# Minibinder substitutions against a Novispirillaceae response regulator

Target, a two-component system response regulator from Novispirillaceae, or possibly one domain of it: MTIPKGDLPPLILMVDDNRADVELTHEALLELPVVPEFQSVSDGLAALEYLHQRGAHAGARRPDLILLDLNMPRMDGRATLEALKADEALCDIPVVVLTTSESERDVLDCYRKHCAAFLTKPVTVEELIGKLEAVCQLWLSGVAALPRRPVRH

Starting binder, 67 residues: PSPPFYLSDEQKAQAVRRLVELIDGTPEGSSLRRNFIEMMESFANAIDENSEYYAEGRRLLEEILSR

A model of the two together, with the target as the first chain:
Amino acid sequence: MTIPKGDLPPLILMVDDNRADVELTHEALLELPVVPEFQSVSDGLAALEYLHQRGAHAGARRPDLILLDLNMPRMDGRATLEALKADEALCDIPVVVLTTSESERDVLDCYRKHCAAFLTKPVTVEELIGKLEAVCQLWLSGVAALPRRPVRH
Amino acid sequence: PSPPFYLSDEQKAQAVRRLVELIDGTPEGSSLRRNFIEMMESFANAIDENSEYYAEGRRLLEEILSR
């Protein structure tokens, strides 16, 4: 069991408008050897409000990793990814893209545009658990964590 | 403040190196090992071919795939 750095378990924010996918992902995370805290929002605008702690999200914990669905009907997930990475306050949070897209161009574009991983949504819950375990081991362990941007005055 | 980096080619190479270690810690044929290899391919392929990190990423990937 890998103990996260700090006093709290790592927090994952999922951005996905499909409640069944959100619930399945949450159930899969509960199967991991180290269970992260989990929050979800239904679109990119809600994600930005959460991350900037606006409105109902005042005092919300900053996530250690974002799971982002590219195929959201109300806001393009690609536009959400660009907005997250263009924002100096948010750009250092790893973004793992979870989508039904299998296009190699979409995969490469996402990695070139700074996503932390690109995962095709799996057919089975067992595959989802395995993919989430790999993502969590890479990005949430103390050995391979991405550098965080220091806050300056 | 300085513009942040968004997973530089150096960071992609660091992820590739970490994935080698994670792969070595997994049983052959496991789904976890396959998932690590898939991620490694994606990172190595995304490193700019003009980056000083490109050759290292390609070499490590080829070594893993040849096993």

The site combined a largely hydrophobic target surface (Y111, A116, A134, V135, L138, W139) with charged K131 and E133 and loop residues E88, C91 and H114. The binder met it with its N-terminal loop and first two helices. All structures and binding effects here were computed, and none was tested experimentally.

## Step 1: positions 7 and 39

For the variant with L to Q at position 7 and M to I at position 39, predicted affinity declined sharply. Binder loop residue L7 had rested against target H114 and W139, and M39, in helix 2, against target A134, V135 and L138. No reliable pose emerged. Added polarity or a branched side chain may have spoiled the packing, and the starting design remained the current lead.

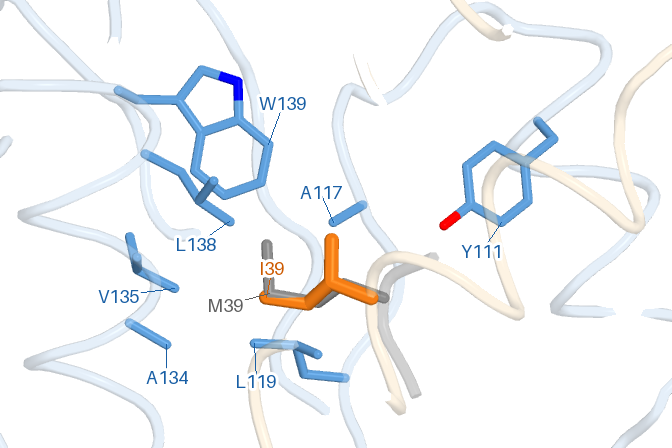
M to I at position 39, with the old side chain gray, the new one orange and target residues, including A134, V135 and L138, blue. In every panel, a dashed line is a polar contact in that particular model; the text counts only contacts that most of the models share.

## Step 2: positions 6 and 46

With Y to Q at position 6 and A to E at position 46, predicted binding moved steeply downward. The pose shifted. Binder Q6 hydrogen-bonded to target H114 but gave up target C91, which binder F5 now touched. In helix 2, E46 lost the alanine's contact with target Y111, suggesting that a carboxylate suited that aromatic surface poorly.

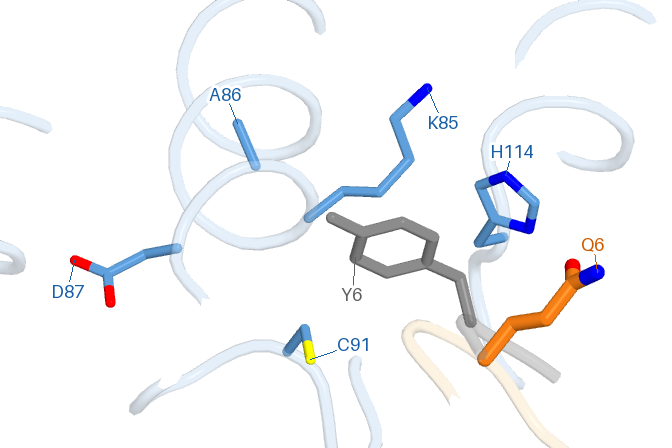
Y to Q at position 6, with target C91 and H114.

## Step 3: positions 2 and 22

The substitution set S to D at position 2 and L to V at position 22 was predicted to underperform the current lead by a wide margin. Binder loop residue S2 had made no stable contact, whereas L22, in helix 1, had touched target L138. The shorter valine may have fallen out of reach, although the pose was too uncertain to show this.

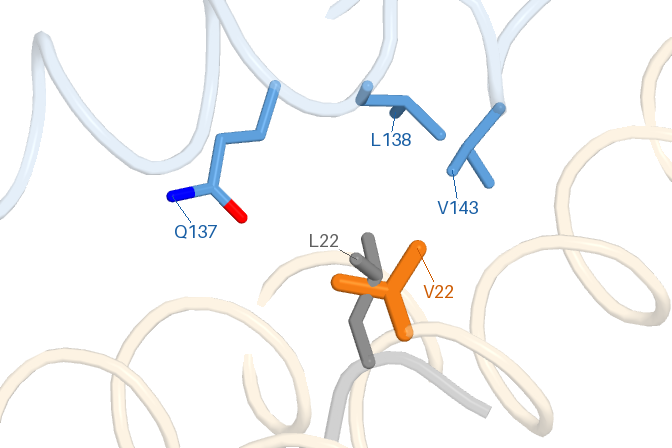
L to V at position 22, with target Q137, L138 and V143.

## Step 4: positions 6 and 32

For Y to R at position 6 and L to H at position 32, predicted binding was much lower. Binder Y6 had lain against target C91 and H114, and L32, in helix 2, against target E133 and A134. The variant could not be placed reliably. Both replacements were more polar, and either could have weakened the packing.

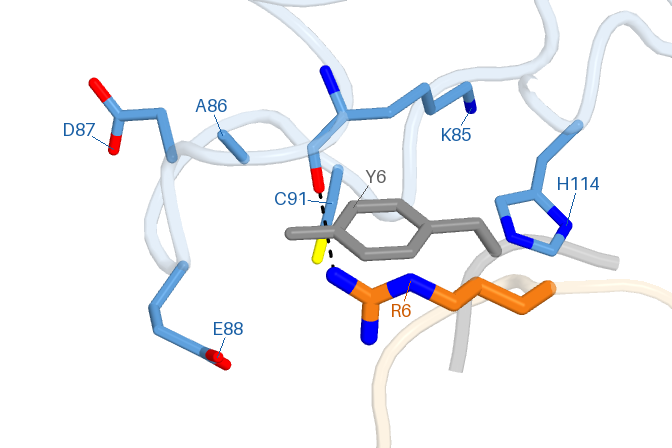
Y to R at position 6, with target E88, C91 and H114.

## Step 5: positions 15 and 32

The variant with A to T at position 15 and L to K at position 32 was modelled as a severely compromised binder. Binder A15, in helix 1, had only grazed target L138. Lysine at 32 might have paired with target E133, but no dependable pose formed. Leucine's nonpolar contact with target A134 may have mattered more.

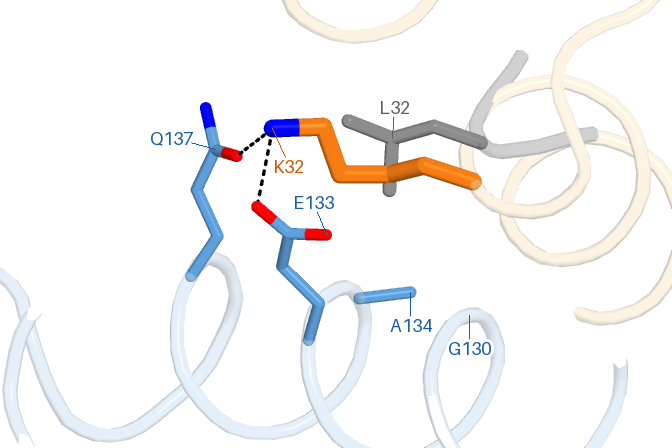
L to K at position 32, with target E133 and A134.

## Step 6: positions 6 and 42

For the variant with Y to G at position 6 and S to F at position 42, predicted affinity held roughly steady. In a shifted pose, binder G6 only brushed target C91 and H114. In helix 2, F42 kept the serine's contact with target Y111 and added target C115, A117 and F118. Gain and loss may have cancelled, and neither substitution was kept.

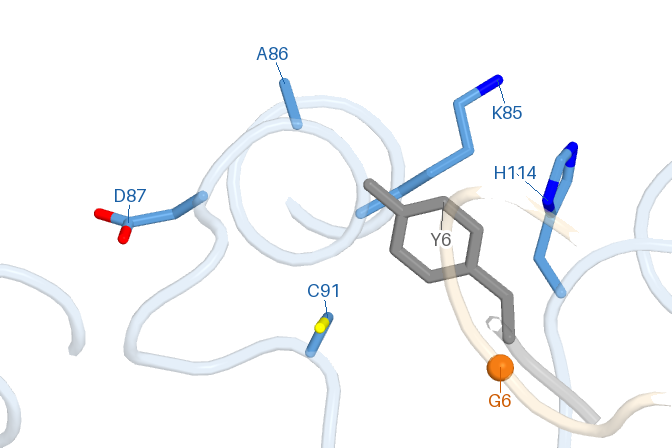
Y to G at position 6, with target C91 and H114.

## Step 7: positions 3 and 6

With P to R at position 3 and Y to A at position 6, predicted binding moved downward. Binder P3 had skimmed target E88, but R3 found no lasting partner despite its complementary charge. Binder A6 made only a faint contact with target K113. Binder F5 picked up target C91 and R149, apparently too little to compensate.

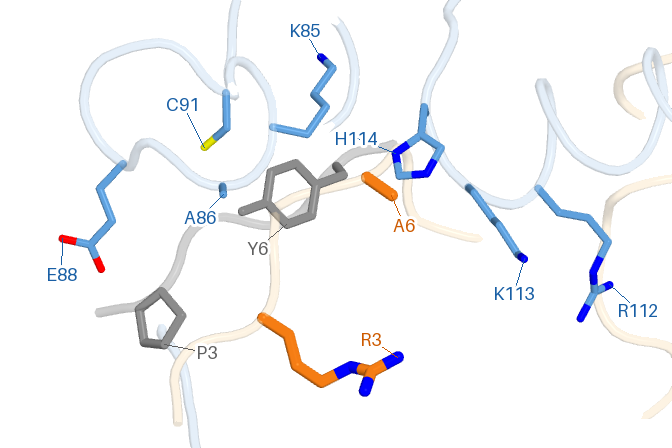
Y to A at position 6 and P to R at position 3, with target E88, C91, K113 and H114.

## Step 8: positions 12 and 19

The set K to R at position 12 and L to K at position 19 fell far short of the current lead in predicted binding. In binder helix 1, K12 had lightly touched target Y111 and R112, while L19 had packed against target L138. No trustworthy pose resulted. Placing a charge against that target leucine seemed the likelier cause, since the other substitution conserved charge.

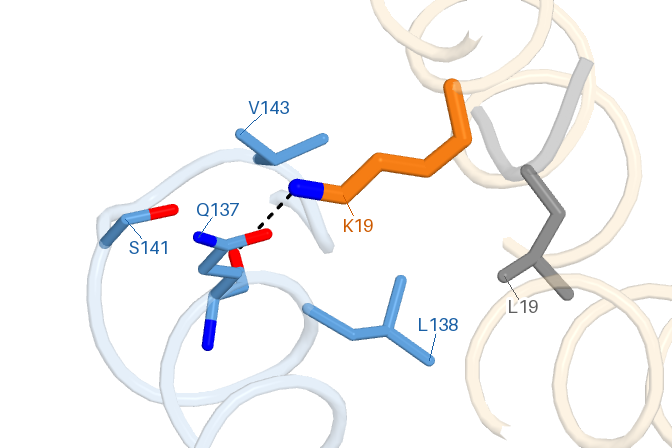
L to K at position 19, with target Q137, L138 and V143.

## Step 9: positions 35 and 39

For N to W at position 35 and M to F at position 39, expected binding was far lower. Binder N35, in helix 2, had hydrogen-bonded to the backbone of target G130 and leaned on target K131. One turn along, binder M39 had covered target A134, V135 and L138. Two bulky rings may have crowded this face, though no clear pose was available to check.

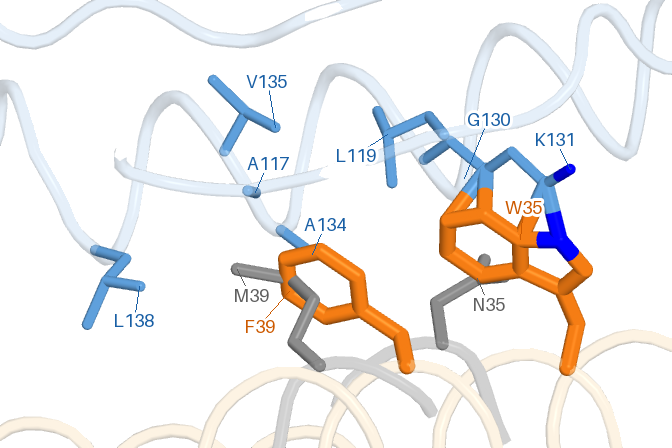
M to F at position 39 and N to W at position 35, with target G130, K131, A134 and L138.

## Step 10: positions 6 and 19

The variant with Y to H at position 6 and L to F at position 19 behaved in prediction as a much poorer binder. Its placement was uncertain. Phenylalanine kept position 19 hydrophobic, so shape may also have mattered beside target L138, but losing the tyrosine against target C91 and H114 could have contributed too.

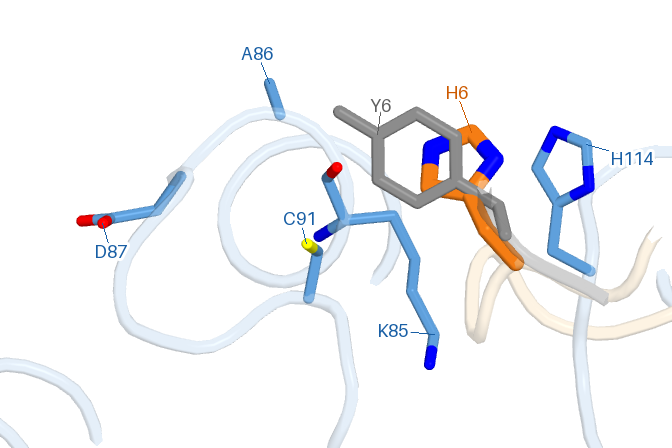
Y to H at position 6, laid onto the earlier design's pose, with target C91 and H114.

## Step 11: positions 12 and 42

For the variant with K to R at position 12 and S to N at position 42, predicted affinity improved. Where the lysine had made only glancing contact, binder R12 hydrogen-bonded to target H114 and the backbone of target Y111, plausibly through arginine's longer reach and multiple donors. Binder N42 kept target Y111 and added target V107.

Either substitution could have helped, and both entered the current lead. The result also pointed to lysine at 19 as the problem in step 8.

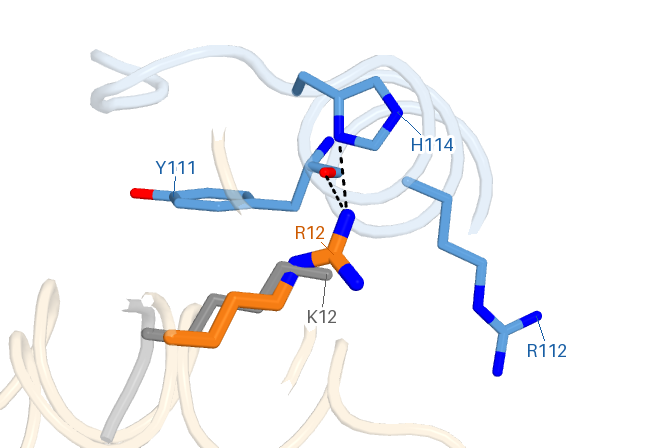
K to R at position 12, with target Y111, R112 and H114.

## Step 12: positions 5 and 15

With F to Y at position 5 and A to V at position 15, predicted binding moved upward. In the current lead, A15 had packed against target L146. V15 also reached target L138 and W139, perhaps filling hydrophobic space. In the binder loop, F5 had contacted target K85 and H114, whereas Y5 merely grazed target R149.

Elsewhere, binder Q11 gained target L146, and binder R18 traded target L138 for A145. Binder L7 and M39 lost target W139 and V135, respectively. The two substitutions' effects could not be separated, and both were carried forward.

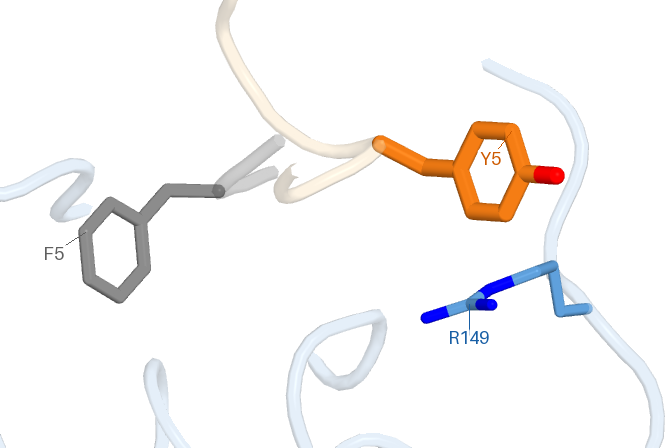
F to Y at position 5, with the old binder laid onto the new pose and target R149 drawn.

## Step 13: positions 13 and 62

The set A to L at position 13 and E to R at position 62 roughly matched the current lead in predicted binding and was not kept. These positions, in helices 1 and 3, made no persistent target contact before or after. Binder Y6, Q14 and R18 lost contacts with target H114, L146 and A145, respectively, at no evident cost.

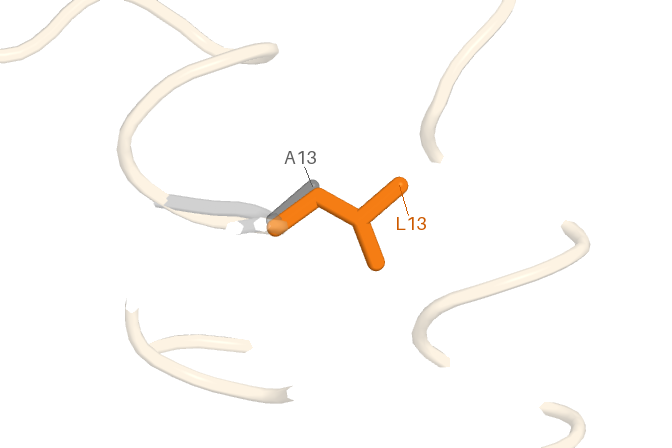
A to L at position 13, with no target residue near enough to draw.

## Step 14: positions 36 and 46

For F to I at position 36 and A to W at position 46, computed binding was much lower. In binder helix 2, F36 had covered target A134 and Q137, and A46 had sat against target Y111. No credible pose emerged. Isoleucine may have covered too little surface, or tryptophan may have needed too much room.

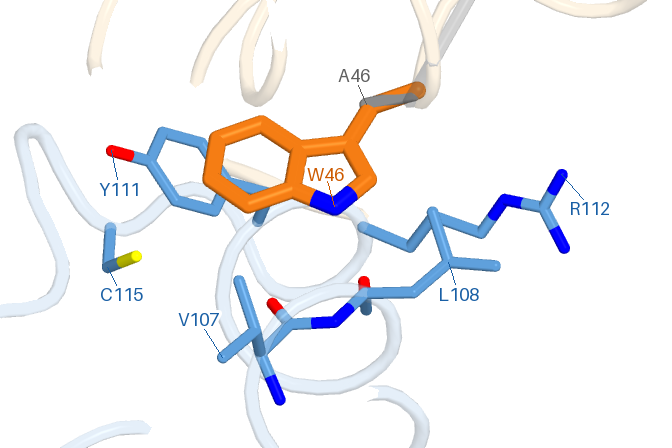
A to W at position 46, laid onto the earlier design's pose, with target L108, Y111 and R112.

## Step 15: positions 15 and 35

The variant with V to M at position 15 and N to W at position 35 was modelled as a far weaker binder. Binder M15 kept target W139 and gained A144 but lost L138 and L146. Binder W35 hydrogen-bonded to the target backbone at F118 instead of G130 and packed against target L119, K131 and V135.

The pose shifted, adding contacts with target Y111 and R112, while binder Q11 and Q14 left target L146 and binder Y6 lost its backbone bond to target H114. The larger side chains may have displaced helix 1 and the loop.

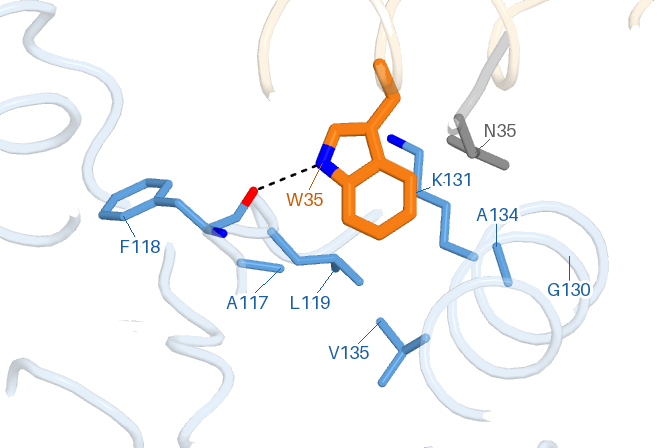
N to W at position 35, with target F118, L119, G130 and K131.

## Step 16: positions 22 and 32

For the variant with L to F at position 22 and L to I at position 32, predicted affinity declined steeply. Binder F22 kept target L138 and added target Q137 and V143, while binder I32 retained target E133 and A134. The contacts did not explain the loss, and the current lead stood.

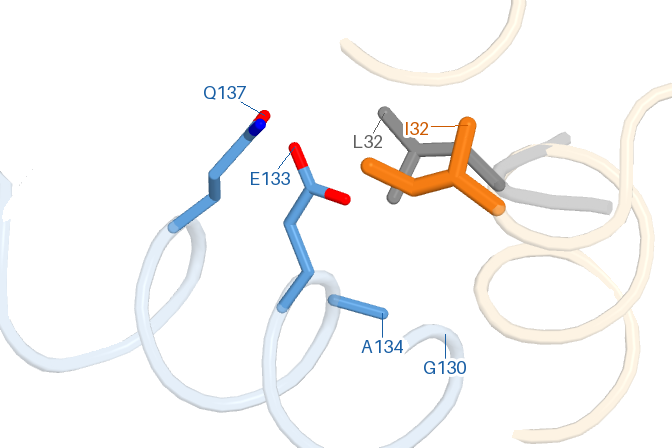
L to I at position 32, with target E133 and A134.

## The final design and what the target favored

The best design came from step 12 and was predicted to bind far better than the start. It carried F to Y at position 5, K to R at position 12, A to V at position 15 and S to N at position 42.

Final sequence: PSPPYYLSDEQRAQVVRRLVELIDGTPEGSSLRRNFIEMMENFANAIDENSEYYAEGRRLLEEILSR

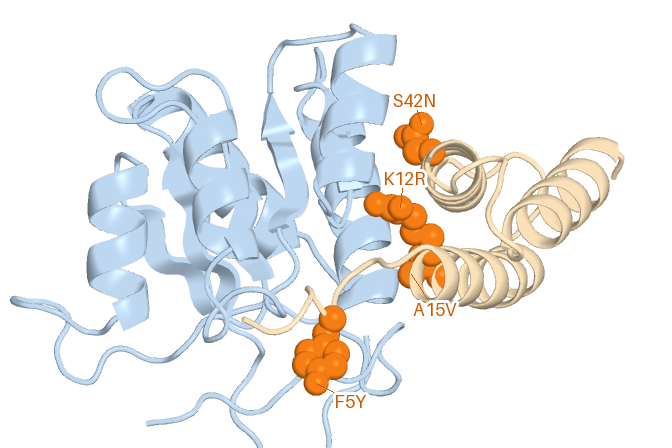
The final complex, with the target pale blue, the binder pale orange and side chains that differ from the start as orange spheres.

The predictions favored closely fitted hydrophobic side chains: binder V15, L19, L22 and M39 around target L138, binder L32 and F36 over target A134, and binder F43 and small A46 against target Y111. Binder Y6 ended up against target D92, W139 and L146, and both it and binder L7 made backbone hydrogen bonds to target H114.

Around this core they favored polar partners: binder R12 and N35 bonded to the target backbone at Y111 and G130, binder E38 formed a salt bridge with target K131, and binder N42 touched target V107 and Y111.

They disfavored variants with added charge or polarity at binder positions 7, 19, 32 or 46, tryptophan at 35 or 46, or even reshaped hydrophobic side chains at 19, 22, 32, 36 or 39. Because substitutions always came in pairs, each single-position preference remained an inference.